User: The target is a putative TonB box-like protein: MFYRHYKGNDYYVLGVVKQGVNPEKAKGYLSATHTETGHVQPVFLYENGFHANIDDSLILYIDTQGNYWLRPEEMFFEYVEVDGQSVRRFTPFNPRTMGGN

The starting antibody Fv, numbered sequentially along each chain: VH: QVQLQQSGPELVRPGVSVKISCKGSGHPSEHEFLHWVRQSHVKSLEWIGVINLEEGGANYNQRFKGKATMTVDKSSSTAYLELARLTSEDSAIYYCSRTSYGGRSIETYWGQGTTLTVSS VL: DIMLTQSPLSLPVSLGDQASISCRSSQGLWEYYGNFDVEWYLQKPGQSPKLLIYKTSNRASGVPDRFSGSGSGTDFILKISRVEAEDLGVYYCFQNVSKNSTFGGGTKLEIK

Co-folded model of the target and the binder:
């Protein structure tokens, strides 16, 4: 699903990452950077989802440059204060219905 | 371009605290990290920690927990490194370094360094 | 902590030579968890360090293609295909995989 950060940049959410890794179930992996620690870690691709060695529920998303990110789920869906206004940190949008210009 | 301006050199007595600043230009993206690193003649480069410039999440080298505190003032685009209970072993050049993921490739900018001398 | 050991400590070269700099980690940066972020930096005399390579093999913006990085497991290598005068200085590897990121001890690239 496409999301727009309140600073105007667009992202694609791949899913929620679950804790617990069984390497025998993994079909592949990707490297993602955790937004709060700066650590790069693997995210394993299972048949029906994403798994990593993590302590928290994380959102896996990709930027327009092809970088993968991990962000705490609670933080992803938070409201933040910008110039005295409460706005979503990430707002979902449909690129087919996005006001053109 | 992002330009990082650090505060000037510091000469301090042992046991006091110091706060080093690193001022950037412009507004950081949501995926910009600022690292603090020090360099001395005895121990080459040492990583102190990293802070997310937008979100404020920080990760410290265990050796610097209780010694270093990293903060960001978004209104002034300034990051700070506070060092407590200084000893002569803290004498070093302190660098801030900013990594940006907003371009076609990763870009990293370094401040000019802040020399800290702790007198004996 | 993951220790990074660079070799050689000093690497004398002639201009135009190939150069290889090794970085070995004390623990596997490679398990079945995938490739980890090993970075390479160059510090010229009197200057701040500058990023050359990120994610083991990706060149940073503005870095000439004579620089290449590779490696897996505990062994990582930076290669310079044709050394130029502007390449002289101290090279550092850096890992951001463990909770405590660490630098290698440095390798000085210098003229014979």
């Amino acid at each position: 699903m496409f999301y727009r950060h309140y600073k105007g940049n667009d992202y694609y959410v791949l899913g929620v990452v679950k804790q617990g890794v069984n390497p025998e179930k993994a079909k592949g992996y990707l490297s993602a950077t955790h937004t709060e620690t700066g650590h790069v870690q693997p995210v394993f691709l299972y048949e029906n989802g994403f798994h990593a060695n993590i302590d928290d529920s994380l959102i896996l998303y990709i930027d327009t440059q092809g970088n993968y990110w991990l962000r705490p789920e609670e933080m992803f869906f938070e409201y933040v204060e910008v110039d005295g206004q409460s706005v979503r940190r990430f707002t979902p949008f449909n690129p087919r219905t996005m006001g053109g210009n | 371009q992002v330009q990082l301006q650090q505060s000037g050199p510091e000469l301090v007595r042992p046991g006091v605290s110091v706060k080093i600043s690193c001022k950037g230009s412009g507004h950081p993206s949501e995926h910009e990290f600022l690292h603090w690193v020090r360099q001395s003649h005895v121990k080459s480069l040492e990583w102190i920690g990293v802070i997310n410039l937008e979100e404020g999440g920080a990760n410290y080298n265990q050796r610097f927990k209780g010694k270093a505190t990293m903060t960001v003032d978004k209104s002034s685009s300034t990051a700070y490194l506070e060092l407590a209970r200084l000893t002569s072993e803290d004498s070093a050049i302190y660098y801030c370094s900013r990594t940006s993921y907003g371009g076609r490739s990763i870009e990293t900018y370094w401040g000019q360094g802040t020399t800290l001398t702790v007198s004996s | 902590d993951i220790m990074l050991t660079q070799s050689p400590l000093s690497l004398p070269v002639s201009l135009g030579d190939q150069a290889s700099i090794s970085c070995r980690s004390s623990q596997g940066l490679w398990e079945y968890y995938g490739n980890f972020d090993v970075e390479w930096y160059l510090q010229k005399p009197g200057q701040s360090p500058k990023l050359l390579i990120y994610k083991t093999s990706n060149r940073a913006s503005g870095v000439p293609d004579r620089f290449s990085g590779s490696g897996s497991g505990t062994d990582f290598i930076l290669k310079i295909s044709r050394v130029e005068a502007e390449d002289l200085g101290v090279y550092y590897c850096f890992q951001n995989v463990s909770k405590n990121s660490t630098f290698g001890g440095g390798t000085k690239l210098e003229i014979k």

Structures and effects on binding are all model predictions, untested by any assay.

What does heavy p.Glu30Asn do in the first round?

Model: Computed binding stays about level, so the start remains the working design. Glu30 packs on target His5, Asn9 and Tyr11, hydrogen-bonding to Asn9 and Tyr11. Asn30 bonds to His5 and Tyr11 instead, suggesting that a neutral polar group can serve here.

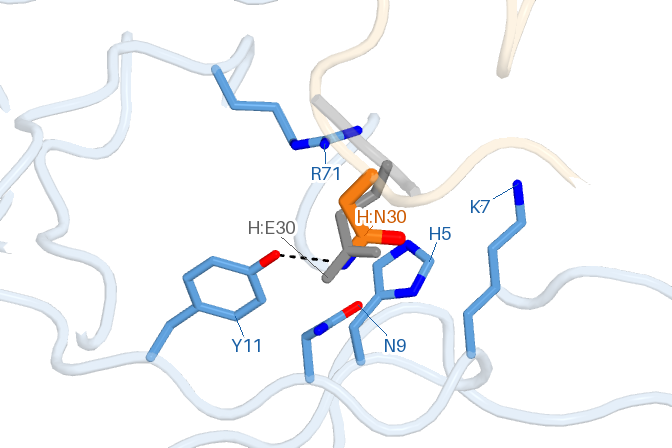
Heavy p.Glu30Asn near target His5, Asn9 and Tyr11, with the old side chain gray, the new orange and target residues blue. Throughout, dashed lines are the polar contacts of just the one model drawn; the text counts only contacts that most of the models share.

User: What about heavy p.His31Met?

Model: It comes out behind in the prediction. His31 hydrogen-bonds to target Tyr11 and Tyr61 and packs against both and Trp69. Methionine lacks that polar ring, a plausible cause, but the mutant's position on the target is too uncertain to confirm it.

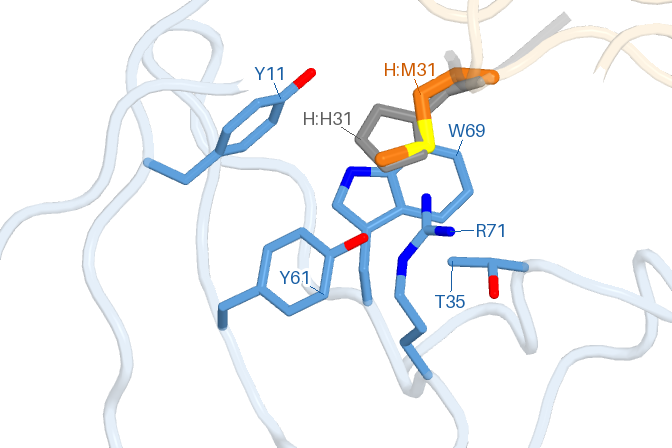
Heavy p.His31Met with target Tyr11, Tyr61 and Trp69.

User: And heavy p.Glu55Asp?

Model: Computed binding goes up sharply, and this becomes the working design. The shorter acid keeps the salt bridge to target Arg71 and packing on Met75, though it loses Arg89 and sits near the like-charged Glu36. Neighbouring heavy Glu54 trades its salt bridge with target Lys7 for one with Arg71 and packs on His5 and Tyr6. Shortening one side chain may let the next fit better.

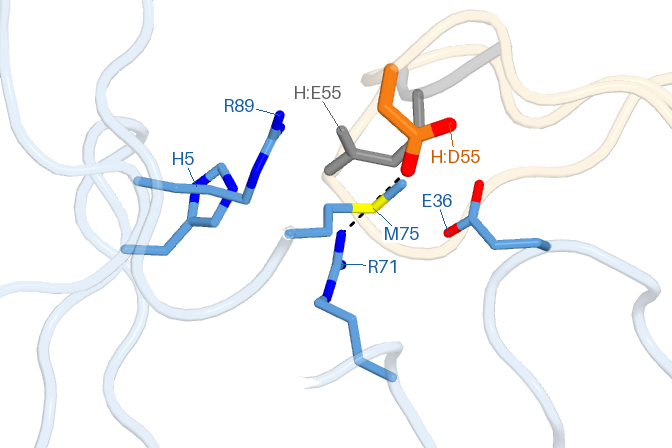
Heavy p.Glu55Asp with target Glu36, Arg71, Met75 and Arg89.

User: How does heavy p.Gly103Ser fare?

Model: The prediction is essentially unchanged, and glycine stays. Serine rests against target Gln65, which glycine only grazes, but that contact apparently adds little.

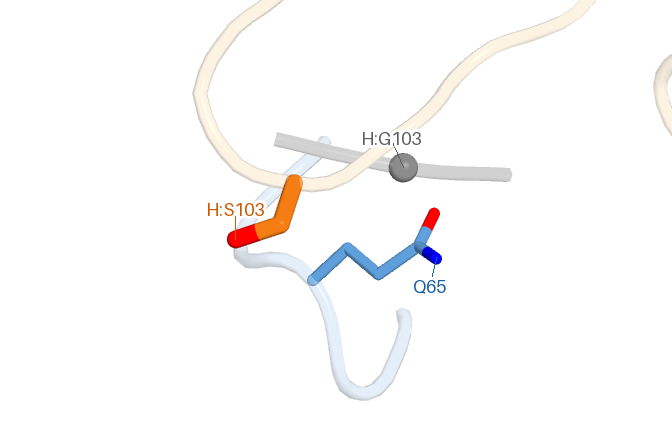
Heavy p.Gly103Ser by target Gln65, with the old binder laid onto the new pose.

User: What happens with light p.Ser101Trp?

Model: Computed binding goes down. Serine only brushes target His39, whereas tryptophan packs on Gly38 and His39 and hydrogen-bonds to the latter. Light Asn96, however, loses its bond to the target Gly38 backbone. The large ring may disturb its surroundings, though the contacts do not settle this.

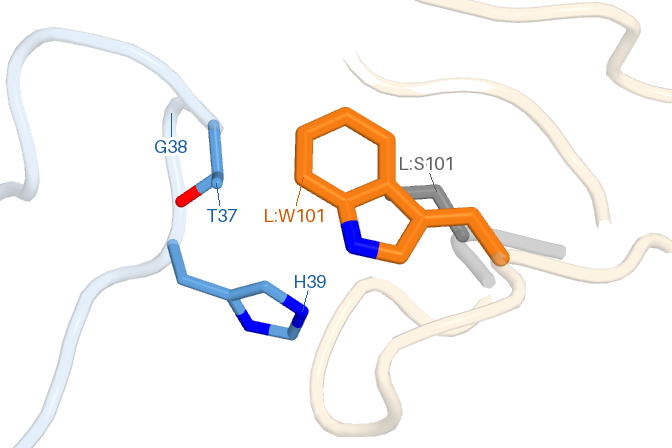
Light p.Ser101Trp with target Thr37, Gly38 and His39.

User: Next is heavy p.Asp55Glu with light p.Asn100Thr.

Model: The pair comes out far behind in the prediction. Glu55 regains target Arg89 and bonds to His5, but heavy Glu54 returns to target Lys7, losing its Arg71 salt bridge and its packing on His5 and Tyr6. Light position 100 skims target His39 either way. Since round three isolates the opposite swap, heavy position 55 is the likelier cause.

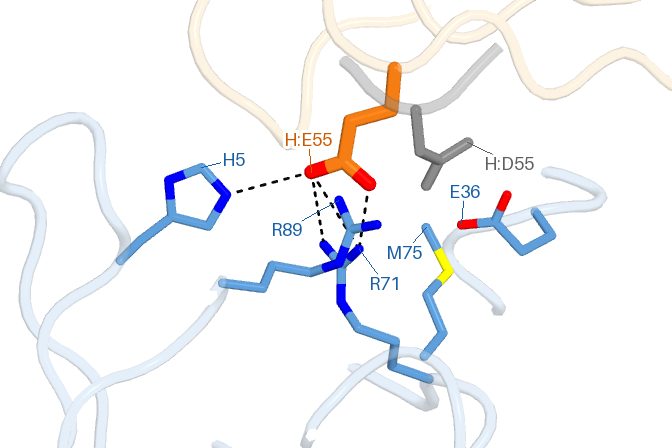
Heavy p.Asp55Glu with target His5, Arg71 and Arg89.

User: What does light p.Asp37Ser do?

Model: Computed binding holds steady, and aspartate stays. Serine gives up most of the packing on target Val40, while light Tyr32 gains contact with target Phe44, perhaps compensating.

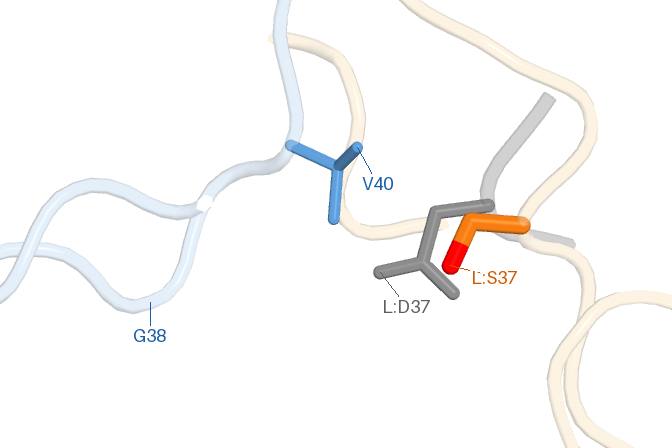
Light p.Asp37Ser with target Gly38 and Val40.

User: And heavy p.Phe33Leu with light p.Tyr33Asn?

Model: They come out ahead in the prediction, and both join the working design. Heavy Phe33 lies on target Thr35, Gly38 and Trp69; leucine lies on Glu36 and Thr37 instead. Heavy Asn52 and Asn59 also engage target Glu36, so the smaller side chain may suit this loop. Light Asn33 hydrogen-bonds to target Tyr29 but loses tyrosine's packing on Tyr29 and Phe44. Neither mutation can be credited alone.

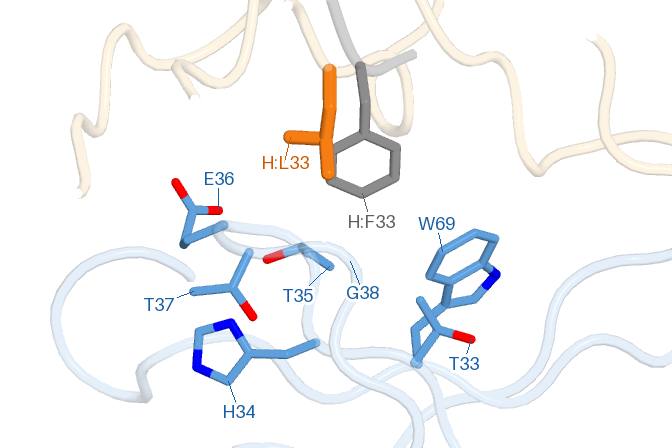
Heavy p.Phe33Leu with target Thr35, Glu36, Thr37 and Trp69.

User: How about heavy p.Pro28Gly and p.Leu33Phe with light p.Ser98Gly?

Model: Computed binding goes down. Heavy Gly28 keeps the backbone bond to target Lys7, and light Gly98 gains one to target His39. Phe33 resumes its earlier contacts, while heavy Asn52 and Asn59 let go of target Glu36. That fits a preference for leucine, although the glycines could also cost something by loosening their loops.

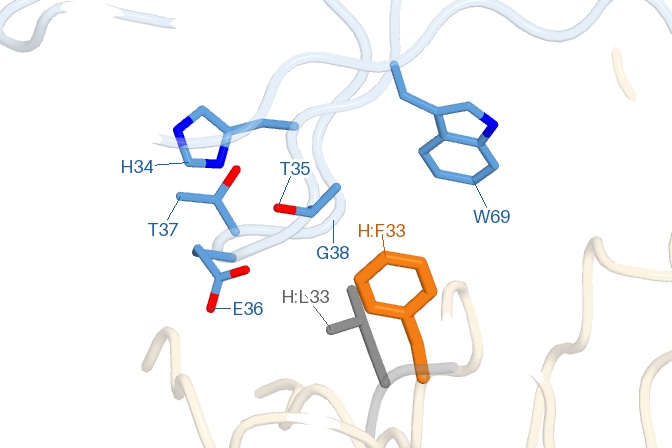
Heavy p.Leu33Phe with target Thr35, Glu36, Gly38 and Trp69.

User: What do heavy p.Glu30Arg and p.Leu33Arg do?

Model: They come out far behind in the prediction. Glu30's bonds to target Asn9 and Tyr11 and Leu33's packing on Glu36 and Thr37 give way to no reliable binding arrangement. Long, positive side chains may fit poorly near target Arg71, but the blame cannot be divided.

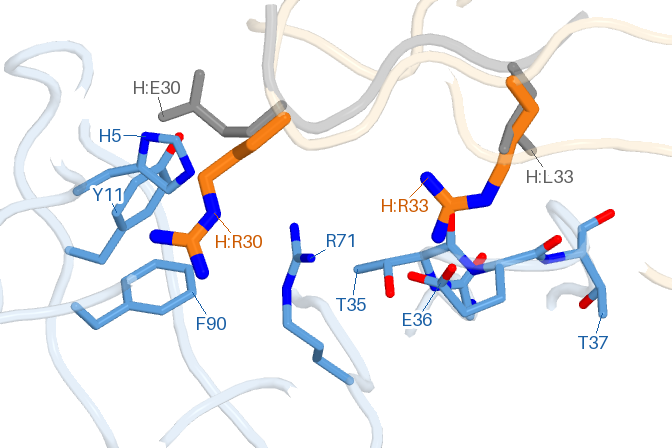
Heavy p.Glu30Arg and p.Leu33Arg, laid onto the earlier design's pose, with target Tyr11, Glu36 and Arg71.

User: And light p.Ser101Tyr?

Model: The prediction barely moves, and serine stays. It has no lasting target contact here, whereas tyrosine hydrogen-bonds to the target Thr37 backbone. Light Asn96 loses its own bond to that backbone, so the exchange may cancel out. Unlike tryptophan earlier, this ring seems tolerated.

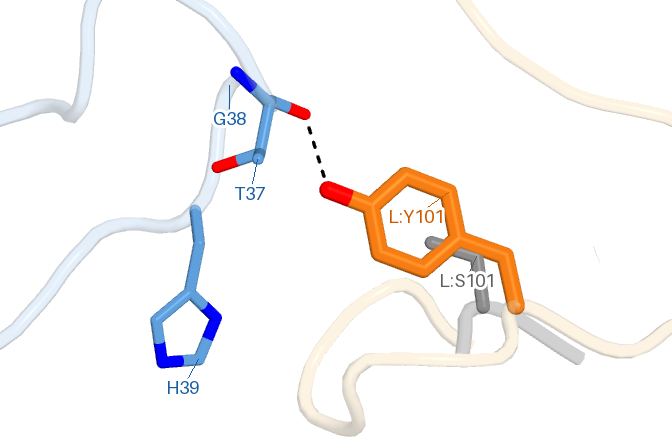
Light p.Ser101Tyr with target Thr37, Gly38 and His39.

User: What about heavy p.Glu30Asp, p.Asn52Glu and p.Glu54Asp?

Model: Computed binding goes down. Asp30 keeps glutamate's contacts. Glu52 loses the hydrogen bond to the target Thr35 backbone and puts negative charge beside Glu36. Asp54 gains a salt bridge to target Lys7 but loses Arg71 and His5. Repulsion and shorter reach are both plausible costs.

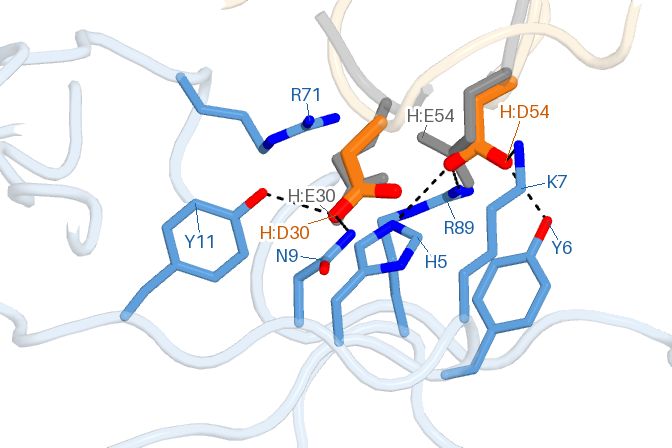
Heavy p.Glu30Asp and p.Glu54Asp with target His5, Lys7, Tyr11 and Arg71.

User: Next is heavy p.Gly102Pro with light p.Asn33Tyr and p.Lys99Leu.

Model: This set comes out ahead in the prediction and becomes the working design. Pro102 loses glycine's faint contacts, but heavy Gly103 and Arg104 now hydrogen-bond to target Asn67 and Gln65, perhaps because proline stiffens their loop. Light Tyr33 again packs on target Tyr29. Light Leu99 gives up a salt bridge to target Asp55 and only grazes His39. No mutation's share is isolated.

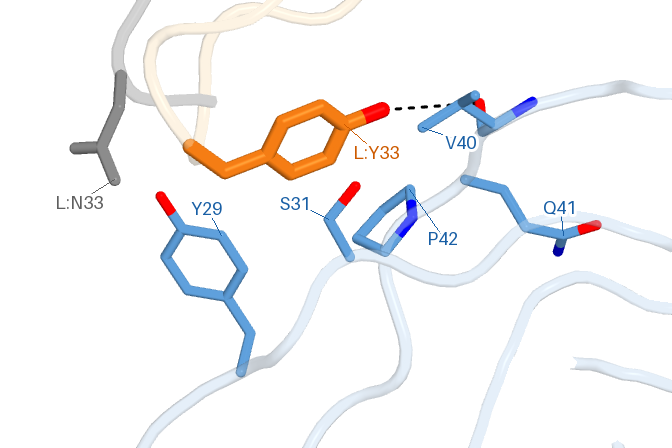
Light p.Asn33Tyr with target Tyr29, Val40 and Pro42.

User: How do heavy p.Gly57Val and p.Arg104His with light p.Ser101Ala fare?

Model: Computed binding is about the same, so none is kept. Val57 adds packing on target Met75. His104 retains arginine's bond to the target Gln65 backbone and rests on Gly66, while Ala101 loses a marginal touch on His39. Heavy Glu54 stops packing on target Arg89, possibly offsetting the additions.

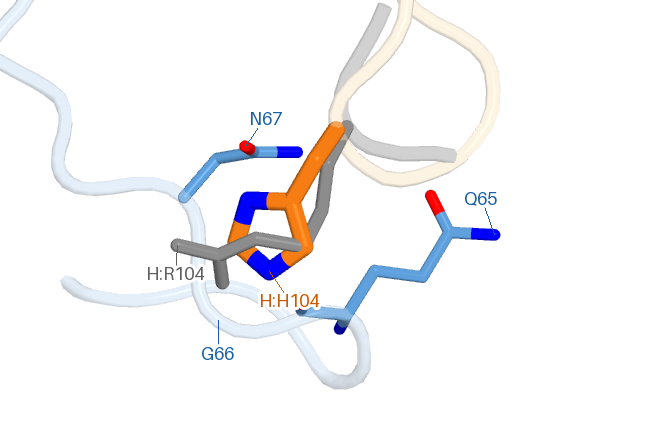
Heavy p.Arg104His with target Gln65, Gly66 and Asn67.

User: And heavy p.Asn52Ser and p.Asn59Asp with light p.Leu99Arg?

Model: The combination falls behind in the prediction. Ser52 and Asp59 lose the asparagines' hydrogen bonds to the backbone of target Thr35 and Glu36, respectively. Serine may be too short, and aspartate lacks the amide donor. Arg99 restores a salt bridge to target Asp55, apparently without making up the difference.

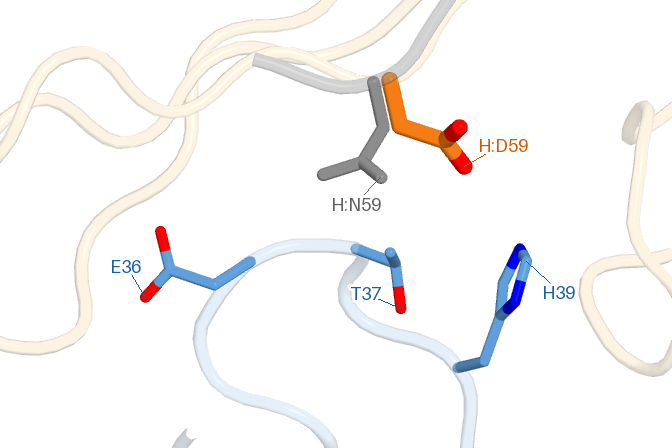
Heavy p.Asn59Asp with target Glu36, Thr37 and His39.

User: What about heavy p.Pro28Phe and p.Glu30Asp?

Model: Computed binding goes down. Phe28 keeps the backbone bond to target Lys7, and Asp30 still bonds to Asn9, Tyr11 and Arg71, adding a bond to His5 but no longer packing on Asn9. These small changes do not explain the drop.

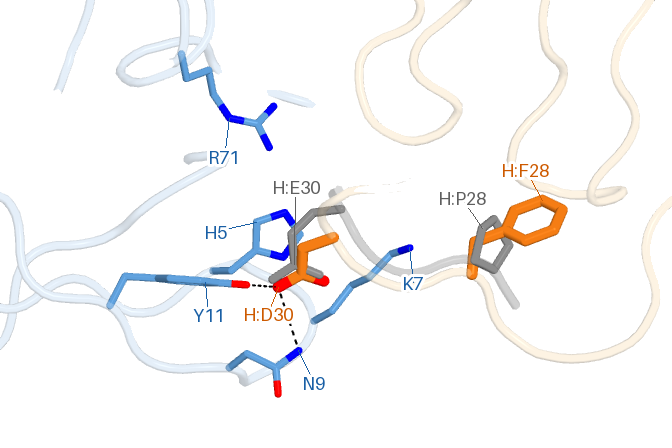
Heavy p.Pro28Phe and p.Glu30Asp with target His5, Lys7, Asn9 and Tyr11.

User: Which design is best overall, and what does this target want?

Model: The round thirteen design, which comes out far ahead of the start in the prediction. It carries heavy p.Phe33Leu, p.Glu55Asp and p.Gly102Pro, plus light p.Lys99Leu: VH: QVQLQQSGPELVRPGVSVKISCKGSGHPSEHELLHWVRQSHVKSLEWIGVINLEDGGANYNQRFKGKATMTVDKSSSTAYLELARLTSEDSAIYYCSRTSYPGRSIETYWGQGTTLTVSS VL: DIMLTQSPLSLPVSLGDQASISCRSSQGLWEYYGNFDVEWYLQKPGQSPKLLIYKTSNRASGVPDRFSGSGSGTDFILKISRVEAEDLGVYYCFQNVSLNSTFGGGTKLEIK

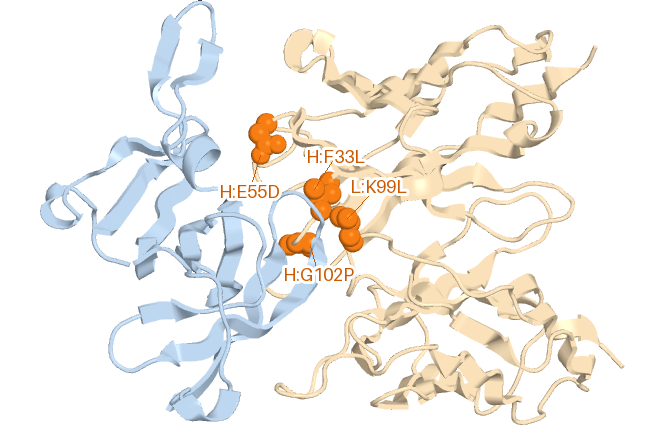
The final complex, target pale blue and binder pale orange, with side chains that differ from the start as orange spheres.

Most clearly, the predictions favor a short acid at heavy 55, facing target Arg71, beside heavy Glu54 reaching Arg71 and Arg89. They favor heavy His31 among target Tyr11, Tyr61 and Trp69, while heavy 30 accepts glutamate or asparagine near Tyr11.

With evidence only from combined mutations, they favor heavy Leu33 against the target's Thr35–Thr37 loop, heavy Asn52 and Asn59 bonding to its backbone, and heavy Pro28 and Pro102. On the light chain, Tyr33 contacts target Tyr29, Asn96 holds Gly38 and His39, and position 99 appears not to need a positive charge.

The predictions argue against glutamate at heavy 55, methionine at heavy 31, tryptophan at light 101 and paired arginines at heavy 30 and 33, and more tentatively against an acid at heavy 52, beside target Glu36.